The binder covered a largely helical surface of a lysozyme inhibitor LprI family protein from Aliarcobacter butzleri, where aromatic side chains lay among acidic and basic ones, with loops at the margins. The binder was an antibody Fv, and its heavy and light chains are each numbered sequentially. All structures and binding effects described here were computed, not measured.

Target sequence: MATSVLEKIIVTKIKKLFLGLLLLSSLSFVYADHVHFYNPSFDCSKVKKDSVEHMICTDNILSKSDEILAENYWSMLYSDIGEGAKLALKISQKKWIIKRNLCSTKDCIYKEYKQRINEICDYPVISGVHPICTYLEDKK

Starting design: VH: EVQLQQSGTVLARPGASVKMSCEASGYIFSKRIIHWLKKRPGQGLEWIGTIFPSKGTTSYNQRFKGKAKLTAVTSTSTAYMELSSLTNEDSAVYYCTRQSNDYDEDGLFDYWGQGTTLTVSS VL: DIQMTQTTSSLSASLGDRVTISCRASQDIDGEVTWYQQKPDGTVKLLIYYASNLYSGVPSRFSGSGSGTDYSLTISNLEQEDVANYFCQQMLGHPLTFGGGTKLEIK

The two are predicted to dock like this:
């Protein structure tokens, strides 16, 4: 699957929003500082409407959670943690995606992301390899 | 569209250092992993290492530790590779590449720079 | 390190031919192989990933197969634009490693 399709879709939507706002007012610049777009690890243009992925794509908190998880996951996977640990990390990530996709609510999905981010941030590493990890802030 | 634009051809003498660049456009640079590769004539590509710009995290092929240094400047969307203590063995074409961000496409290089040719001659 | 070997360094074929390019890993890589095309102008495109999945926008005359240590790229109905260097890459472990490439020419 092509991850660049998601990037193009997001960039196009951002460009349309900014073009419209630039024509309307200067107050749009202040408001735009509080509007954020997050890039999930998967292609939002290809997700099914009733899927967990769709709920993630349409919710800024869940999209941010996936973006944080992806950064932590890739930083860990491409660090010097040992080949056995890399394989275990890949396998556990695939199992976690299945578990996340059993959720039926956004709160369930959020709790799965928080738990997985903590698991990766606490992942055992070989001495001298400590990728910086971002924890998800508490909700509520 | 995604582009990786690499710096131009370098002629260098043995013992010198060179710093080459890879300027990214068309995506959020800080959120994607960049890899560097070496290609000598008659040989396959060699993986030099990886940089994740948002974290500054690097990982190197053991064969290139001490030879290559990877850095990134997110404000200019540019990755850099510095090669030190150049020898004739460093004469090659060097590529930067972007990795796919899908979990099921890990290790895939979806966009490539055009390459930078380095010639080290005495 | 996982070594990737392409024993055929160059291959000459006619338009319309079916060609197969082989790649062998020094250990079982469980289908974790990608194929790239480098055109004469130097541009590189991803063709096949995970041994047999066709990348978006790649013509269907390209296909990949294999398992374990042995993998192949097949080009059916060879066309002039297929003149390129083709190389494999394993993505199972670090360091990431590549085959030496197979240059395809039209005779």
């Amino acid at each position: 699957m092509a991850t660049s399709v998601l990037e193009k879709i997001i960039v196009t939507k951002i460009k349309k929003l900014f073009l419209g706002l630039l024509l309307l007012s200067s107050l749009s610049f202040v408001y735009a500082d509080h509007v954020h777009f997050y890039n999930p690890s998967f292609d939002c243009s290809k997700v099914k409407k009733d899927s967990v992925e769709h709920m993630i794509c349409t919710d800024n908190i869940l999209s941010k959670s996936d973006e944080i998880l992806a950064e932590n996951y890739w930083s860990m996977l491409y660090s010097d943690i040992g080949e056995g640990a890399k394989l275990a990390l890949k396998i556990s990530q695939k199992k976690w995606i299945i578990k996340r996709n059993l959720c039926s609510t956004k709160d369930c999905i959020y709790k799965e992301y928080k738990q997985r981010i903590n698991e990766i941030c606490d992942y055992p590493v070989i001495s001298g390899v400590h990728p910086i990890c971002t924890y998800l802030e508490d909700k509520k | 569209e995604v582009q990786l634009q690499q710096s131009g051809t370098v002629l260098a003498r043995p013992g010198a250092s060179v710093k080459m660049s890879c300027e990214a456009s068309g995506y959020i640079f800080s959120k994607r992993i960049i890899h560097w590769l070496k290609k000598r004539p008659g040989q396959g590509l060699e993986w030099i290492g990886t940089i994740f710009p948002s974290k500054g995290t690097t990982s190197y092929n053991q064969r290139f530790k001490g030879k290559a240094k990877l850095t990134a400047v997110t404000s200019t969307s540019t990755a850099y590779m510095e090669l030190s203590s150049l020898t004739n063995e460093d004469s090659a074409v060097y590529y930067c590449t972007r990795q796919s961000n899908d979990y099921d496409e890990d290790g895939l290089f979806d966009y490539w720079g055009q390459g930078t040719t380095l010639t080290v001659s005495s | 390190d996982i070594q990737m070997t392409q024993t055929t360094s160059s291959l000459s074929a006619s338009l319309g031919d079916r060609v197969t390019i082989s790649c062998r890993a020094s250990q079982d890589i469980d289908g974790e192989v990608t194929w790239y095309q480098q055109k004469p102008d130097g541009t590189v495109k991803l063709l096949i990933y995970y041994a047999s999945n066709l990348y978006s926008g790649v013509p269907s005359r390209f296909s990949g197969s294999g398992s374990g240590t042995d993998y192949s790229l097949t080009i059916s109905n060879l066309e002039q634009e297929d003149v390129a260097n083709y190389f494999c890459q394993q993505m199972l472990g670090h360091p990431l490693t590549f085959g030496g490439g197979t240059k395809l020419e039209i005779k």

In the starting model, heavy I33, H35, T50, S59 and Q99 and light H94 surrounded target Y78. Heavy CDR-H3 reached across target W74 and placed its Y103 against target A70, Y73, Q93 and I97. Salt bridges joined heavy K31 to target E71, and heavy D106 and light E32 to target K90. Each mutant was built on and compared with the running best, initially this design.

The mutant combining heavy S54G and heavy D106S was predicted to bind about as strongly as the start and was not kept. Heavy S54, in CDR-H2, had only grazed target E71. In CDR-H3, S106 stayed against target W74 but lacked the aspartate's salt bridge to target K90. That bridge appeared dispensable, although new contacts, including a hydrogen bond from light Y50 to target K94, may have compensated.

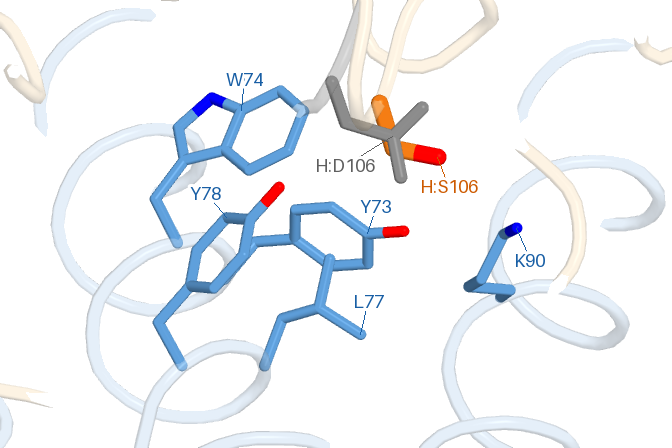
Heavy D106S near target W74, Y78 and K90, with the old side chain gray, the new one orange and target residues blue, as in all close-ups. The close-ups each come from a single predicted structure, whose polar contacts are dashed; a bond that most other predictions lack is treated as absent in the text.

After heavy Q99D and light G93L, predicted binding was far weaker, and the pair was dropped. Heavy Q99, in CDR-H3, had lain against target Y78 and hydrogen-bonded to it, while light G93, in CDR-L3, had skimmed target E83. The mutant could not be docked reliably. A charge buried beside Y78 or a leucine crowding the light-chain loop could have been responsible.

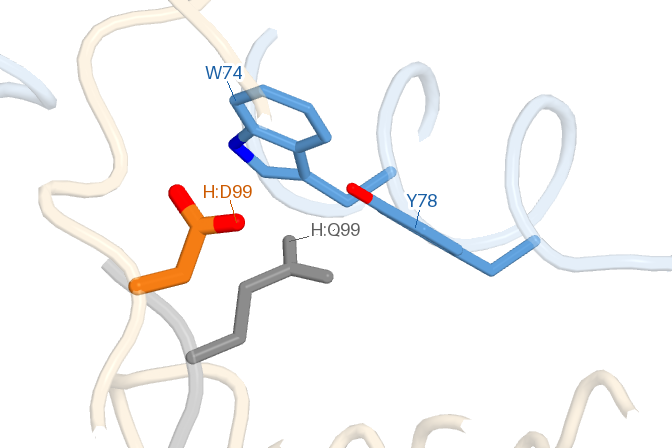
Heavy Q99D with target W74 and Y78.

For heavy Y111S, the computed outcome was a wash, and the starting design stayed. Neither residue at this CDR-H3 position held a stable contact with the target, which probably explained why the ring could be spared. A hydrogen bond appeared elsewhere, between light S56 and target K46, without evident benefit.

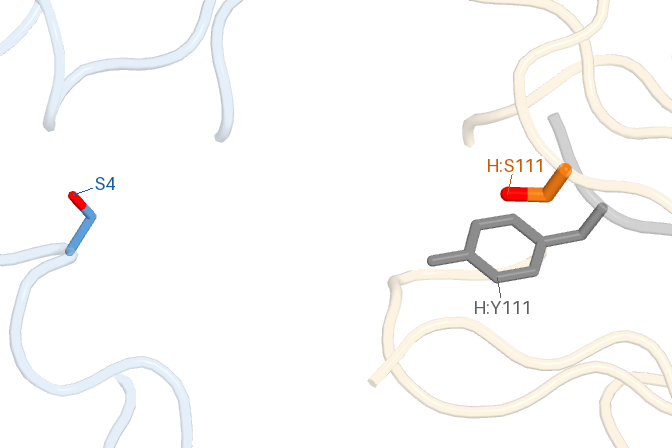
Heavy Y111S with target S4.

The mutant carrying heavy T57V and light E32D was expected to bind about as strongly as the running best and was set aside. In CDR-H2, valine settled against target S75 and Y78, where threonine had only brushed S75. In CDR-L1, the shorter aspartate gave up the salt bridge to target K90 and merely approached target K94. The two effects may have cancelled, or both may have been small.

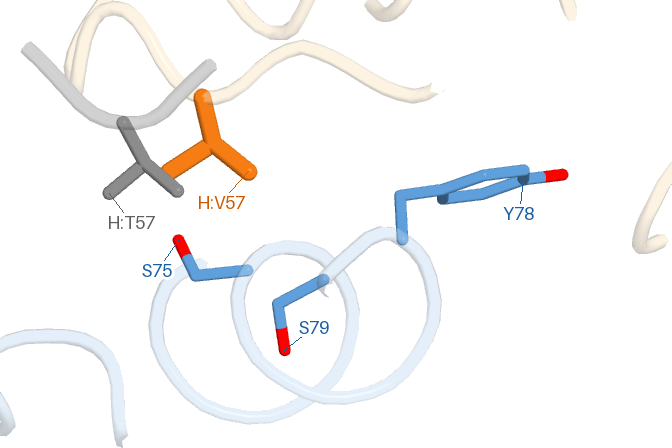
Heavy T57V with target S75, Y78 and S79.

Binding after light H94K was predicted to be weaker, so histidine was retained. This CDR-L3 residue had rested on target Y78 and formed hydrogen bonds to target K86 and, through its backbone, target E83. Lysine kept only the Y78 contact. Histidine can accept a hydrogen bond from a lysine, whereas another lysine cannot and brings a like charge, a plausible reason for this single mutation's cost.

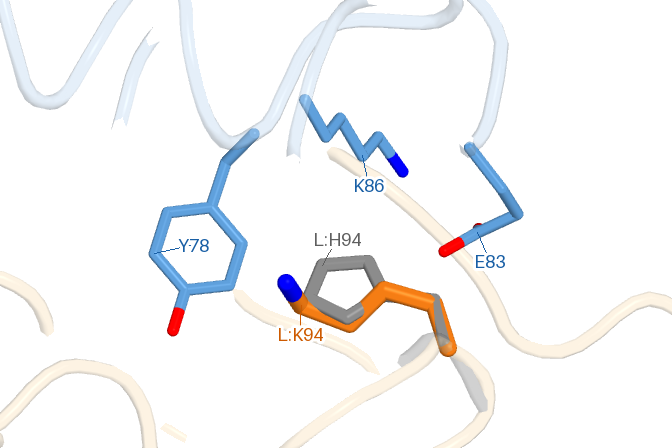
Light H94K with target Y78, E83 and K86, with the old binder superposed on the new pose.

Heavy I28L with heavy Y111D gave neither a gain nor a loss in computed binding and was not adopted. At position 28, in CDR-H1, isoleucine had grazed target N39, and leucine grazed target N39 and E67. Position 111 again stayed out of the interface. Both sites seemed too peripheral for these substitutions to matter.

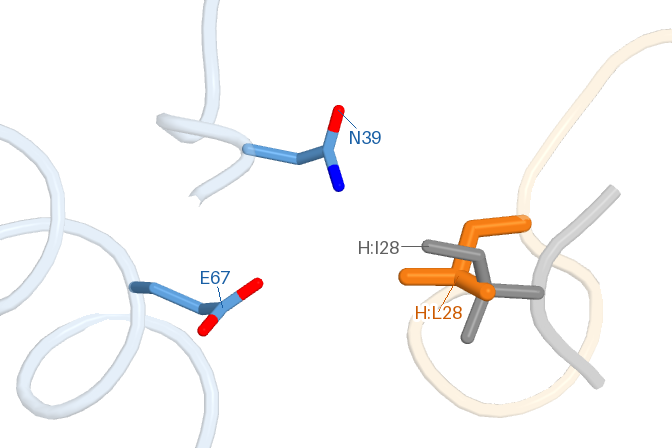
Heavy I28L with target N39 and E67.

The heavy K55R and light L92Y mutant was predicted to bind more strongly and became the running best. In CDR-H2, K55 had hydrogen-bonded to target T134. Arginine instead lay along target E71 and I132, formed a salt bridge with E71, and hydrogen-bonded to target N72, S75 and the I132 backbone. Its broad guanidinium group suits such a cluster of oxygen atoms. Light position 92, in CDR-L3, touched the target only lightly before and after, so arginine was the likelier contributor, though it was not tested alone. The salt bridge from heavy framework K65 to target D80 disappeared, as it had in several neutral mutants.

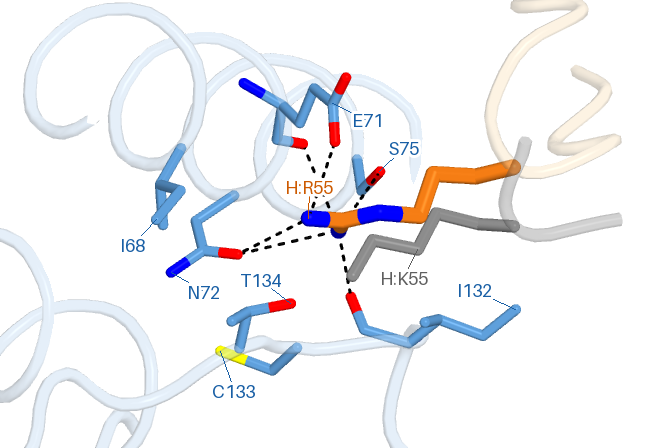
Heavy K55R with target E71, N72, S75, I132 and T134.

With heavy I33Q and heavy R55K, modelled binding was weaker, and both mutations were discarded. In CDR-H1, I33 had pressed against target W74 and Y78, rings that the polar glutamine hardly reached. The restored lysine lost arginine's salt bridge and hydrogen bonds. This fitted a preference for arginine at 55, but the lost hydrophobic contact could also have accounted for the decline.

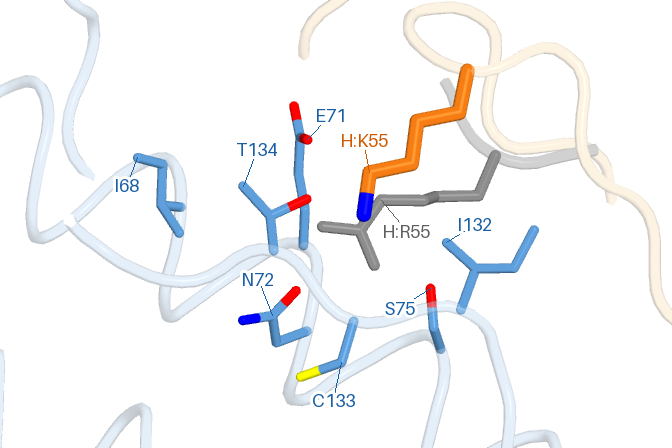
Heavy R55K with target E71, N72, S75, I132 and T134.

The predicted outcome for heavy F52K with heavy G107Y was a large loss, and the running best stood. F52, in CDR-H2, had covered target E71 and W74, and G107, in CDR-H3, had sat just beside target Y78. No dependable model of the complex emerged. Placing a charge against W74, or a bulky ring where glycine left little room, might each have disrupted the fit.

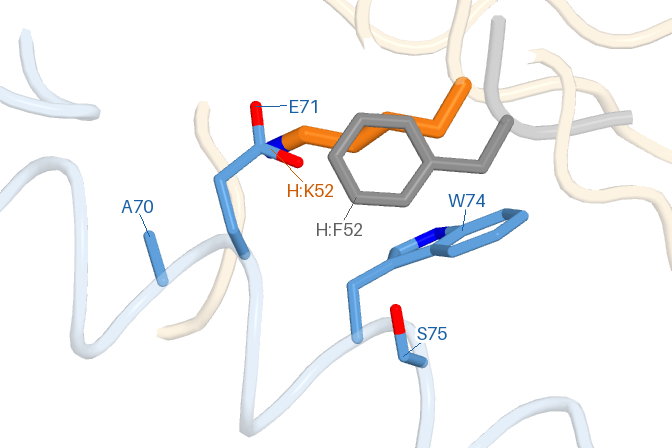
Heavy F52K with target A70, E71, W74 and S75.

The mutant bearing heavy T50W and heavy Y103S was expected to bind far less strongly and was rejected. T50, in CDR-H2, had abutted target Y78. In the running best, heavy Y103 had filled a pocket lined by target S41, D66, L69, A70, Y73, Q93 and I97, with hydrogen bonds to D66 and the A70 backbone. The mutant's placement was too uncertain to interpret. Tryptophan may have crowded Y78, and serine may have left the pocket largely empty.

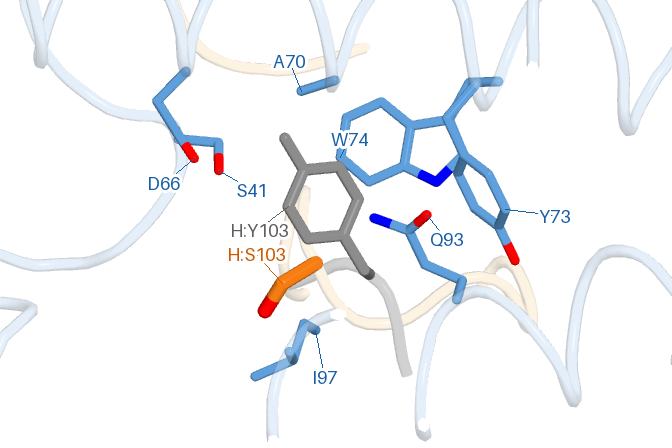
Heavy Y103S with target S41, D66, A70, Y73, W74, Q93 and I97.

Binding after light M91Q and light Y92Q was computed to be about the same, and neither was carried forward. Position 91, in CDR-L3, hydrogen-bonded to target K90 through its backbone, which glutamine did as well as methionine. Position 92 remained marginal, exchanging a faint contact with target L87 for one with target E83. This suggested that light Y92 had contributed little to the earlier gain.

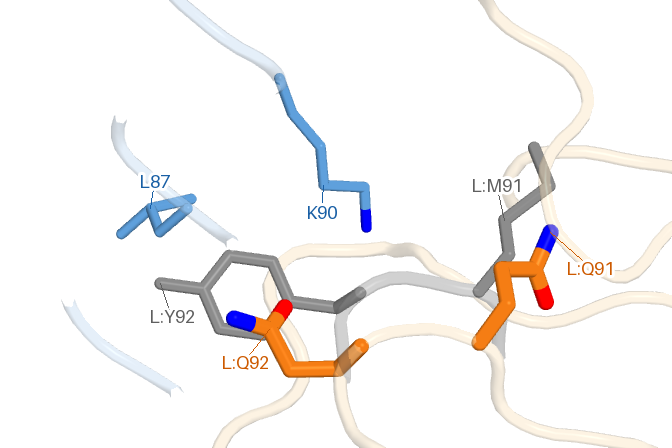
Light M91Q and Y92Q with target L87 and K90.

Heavy S59E with heavy Y103F came out level with the running best in predicted binding and was not kept. In CDR-H2, E59 preserved serine's contact with target Y78 and added a salt bridge to target K86, but came close to the like charges of target D80 and E83. F103 lost the tyrosine's hydrogen bonds yet still occupied the pocket, implying that nonpolar filling mattered more there than the hydroxyl.

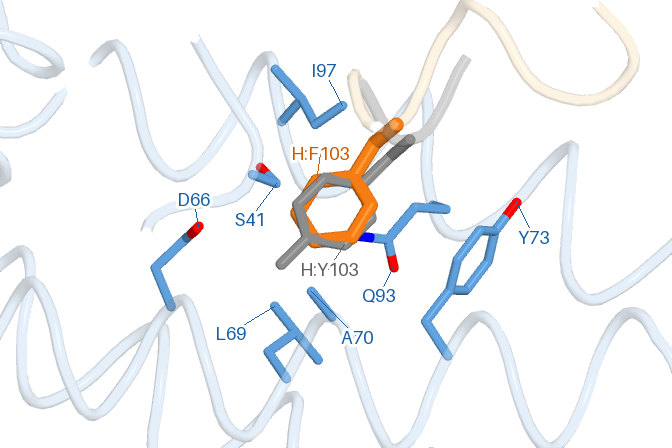
Heavy Y103F with target S41, D66, L69, A70, Y73, Q93 and I97.

The heavy G107L and light E32H mutant was predicted to bind less strongly and was abandoned. Leucine made contacts with target W74 and Y78 that glycine could not, but the binder shifted, separating heavy I33 from target Y78 and heavy K31 from target E71. Light H32 lost the salt bridge to target K90 and found no replacement. Since that bridge had also gone in the neutral light E32D mutant, bulk at heavy 107 seemed the likelier cause.

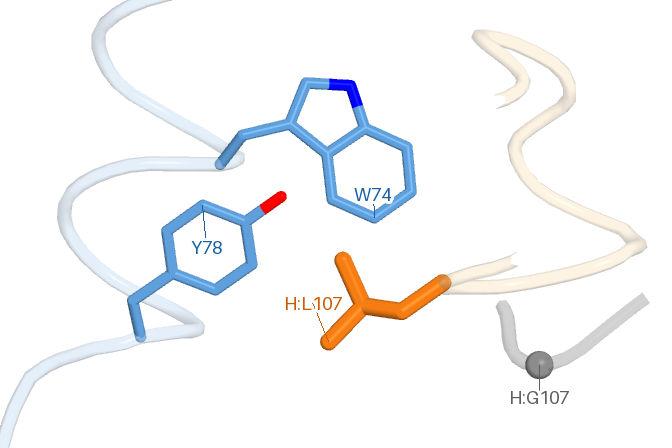
Heavy G107L with target W74 and Y78.

After heavy Y103M, predicted binding was stronger, and this mutant became the running best. Methionine made none of the tyrosine's hydrogen bonds and touched a smaller set of target residues: L69, A70, Y73 and Q93. Meanwhile, heavy D102 gained a backbone-to-backbone hydrogen bond with target S41, and heavy D104 came against target I97. A flexible hydrophobic side chain may have filled the pocket while letting CDR-H3 settle more closely than either aromatic ring allowed.

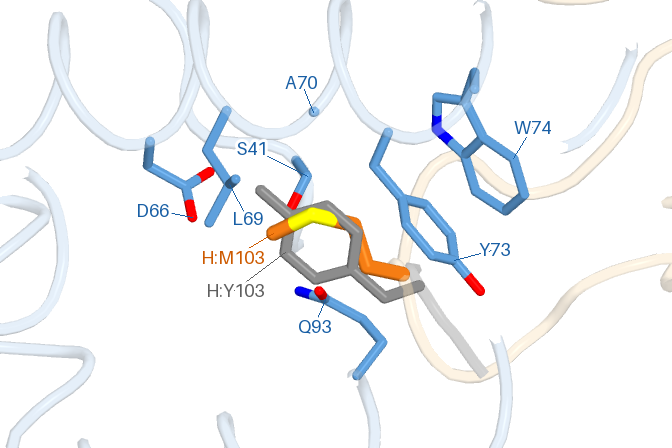
Heavy Y103M with target S41, D66, L69, A70, Y73, W74 and Q93.

For heavy N101Q with heavy D106Y, both in CDR-H3, the computed outcome was a loss, and the pair was dropped. N101 had hydrogen-bonded to target W74, whereas the longer glutamine turned toward target P40, S41 and F42. Y106 lay against target W74, L77, Y78 and K90 but lacked the aspartate's hydrogen bond to Y78 and salt bridge to K90. Heavy M103 also lost touch with target Q93. Because serine at 106 had been tolerated without the bridge, added bulk at either site was the more plausible explanation.

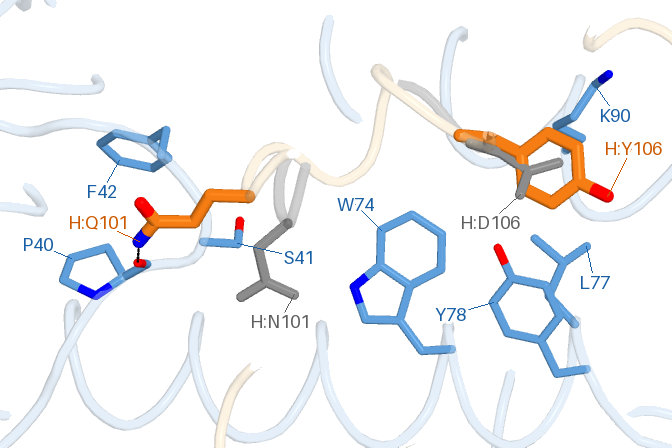
Heavy N101Q and D106Y with target P40, S41, F42, W74, L77, Y78 and K90.

The mutant with heavy N101G and light P95S was predicted to bind more strongly and replaced the running best. Glycine surrendered the hydrogen bonds to target W74 and made a backbone hydrogen bond to target S41. Light position 95, in CDR-L3, had no lasting target contact in either form. New hydrogen bonds joined heavy T57, S59 and D106 to the target's Y78 backbone, K86 and Y73, respectively, while heavy K31 lost its salt bridge to target E71 and heavy R55 its bond to target N72. Either mutation could have relaxed a loop, and the contacts did not show which was responsible.

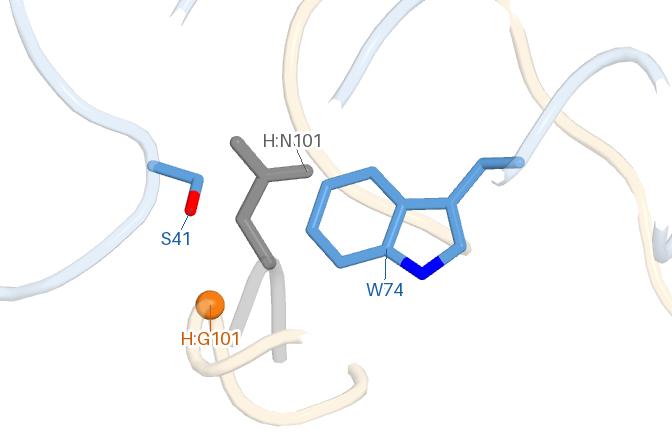
Heavy N101G with target S41 and W74.

This last mutant was the best overall. It carried heavy K55R, N101G and Y103M and light L92Y and P95S, had a confidently modelled interface, and was predicted to bind far more strongly than the start.

Final design: VH: EVQLQQSGTVLARPGASVKMSCEASGYIFSKRIIHWLKKRPGQGLEWIGTIFPSRGTTSYNQRFKGKAKLTAVTSTSTAYMELSSLTNEDSAVYYCTRQSGDMDEDGLFDYWGQGTTLTVSS VL: DIQMTQTTSSLSASLGDRVTISCRASQDIDGEVTWYQQKPDGTVKLLIYYASNLYSGVPSRFSGSGSGTDYSLTISNLEQEDVANYFCQQMYGHSLTFGGGTKLEIK

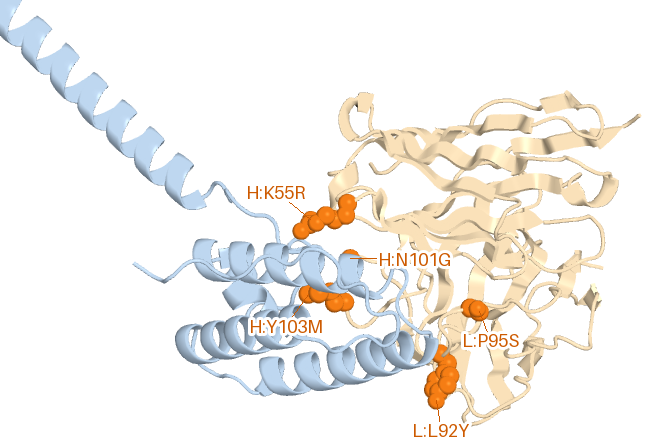
The final complex, with the target pale blue, the binder pale orange and side chains that differ from the start as orange spheres.

Taken together, the predictions favored a snug enclosure of target W74 and Y78, with hydrophobic heavy I33 and F52, compact heavy T50, and neutral polar heavy Q99. They favored methionine over an aromatic ring at heavy 103, in the pocket formed by target L69, A70, Y73 and Q93. Arginine appeared to suit heavy 55, opposite target E71, and histidine was preferred to lysine at light 94, beside target K86. Small residues were favored at heavy 101, 106 and 107, although that inference, like several others, rested on paired mutations. Changes at heavy 28 and 111 and the loss of individual salt bridges to target D80 or K90 made little apparent difference. The changes to avoid were those accompanying predicted losses: extra bulk around the target's two central rings, polar or charged replacements for the residues covering them, a very small residue at heavy 103, and a positive charge facing target K86.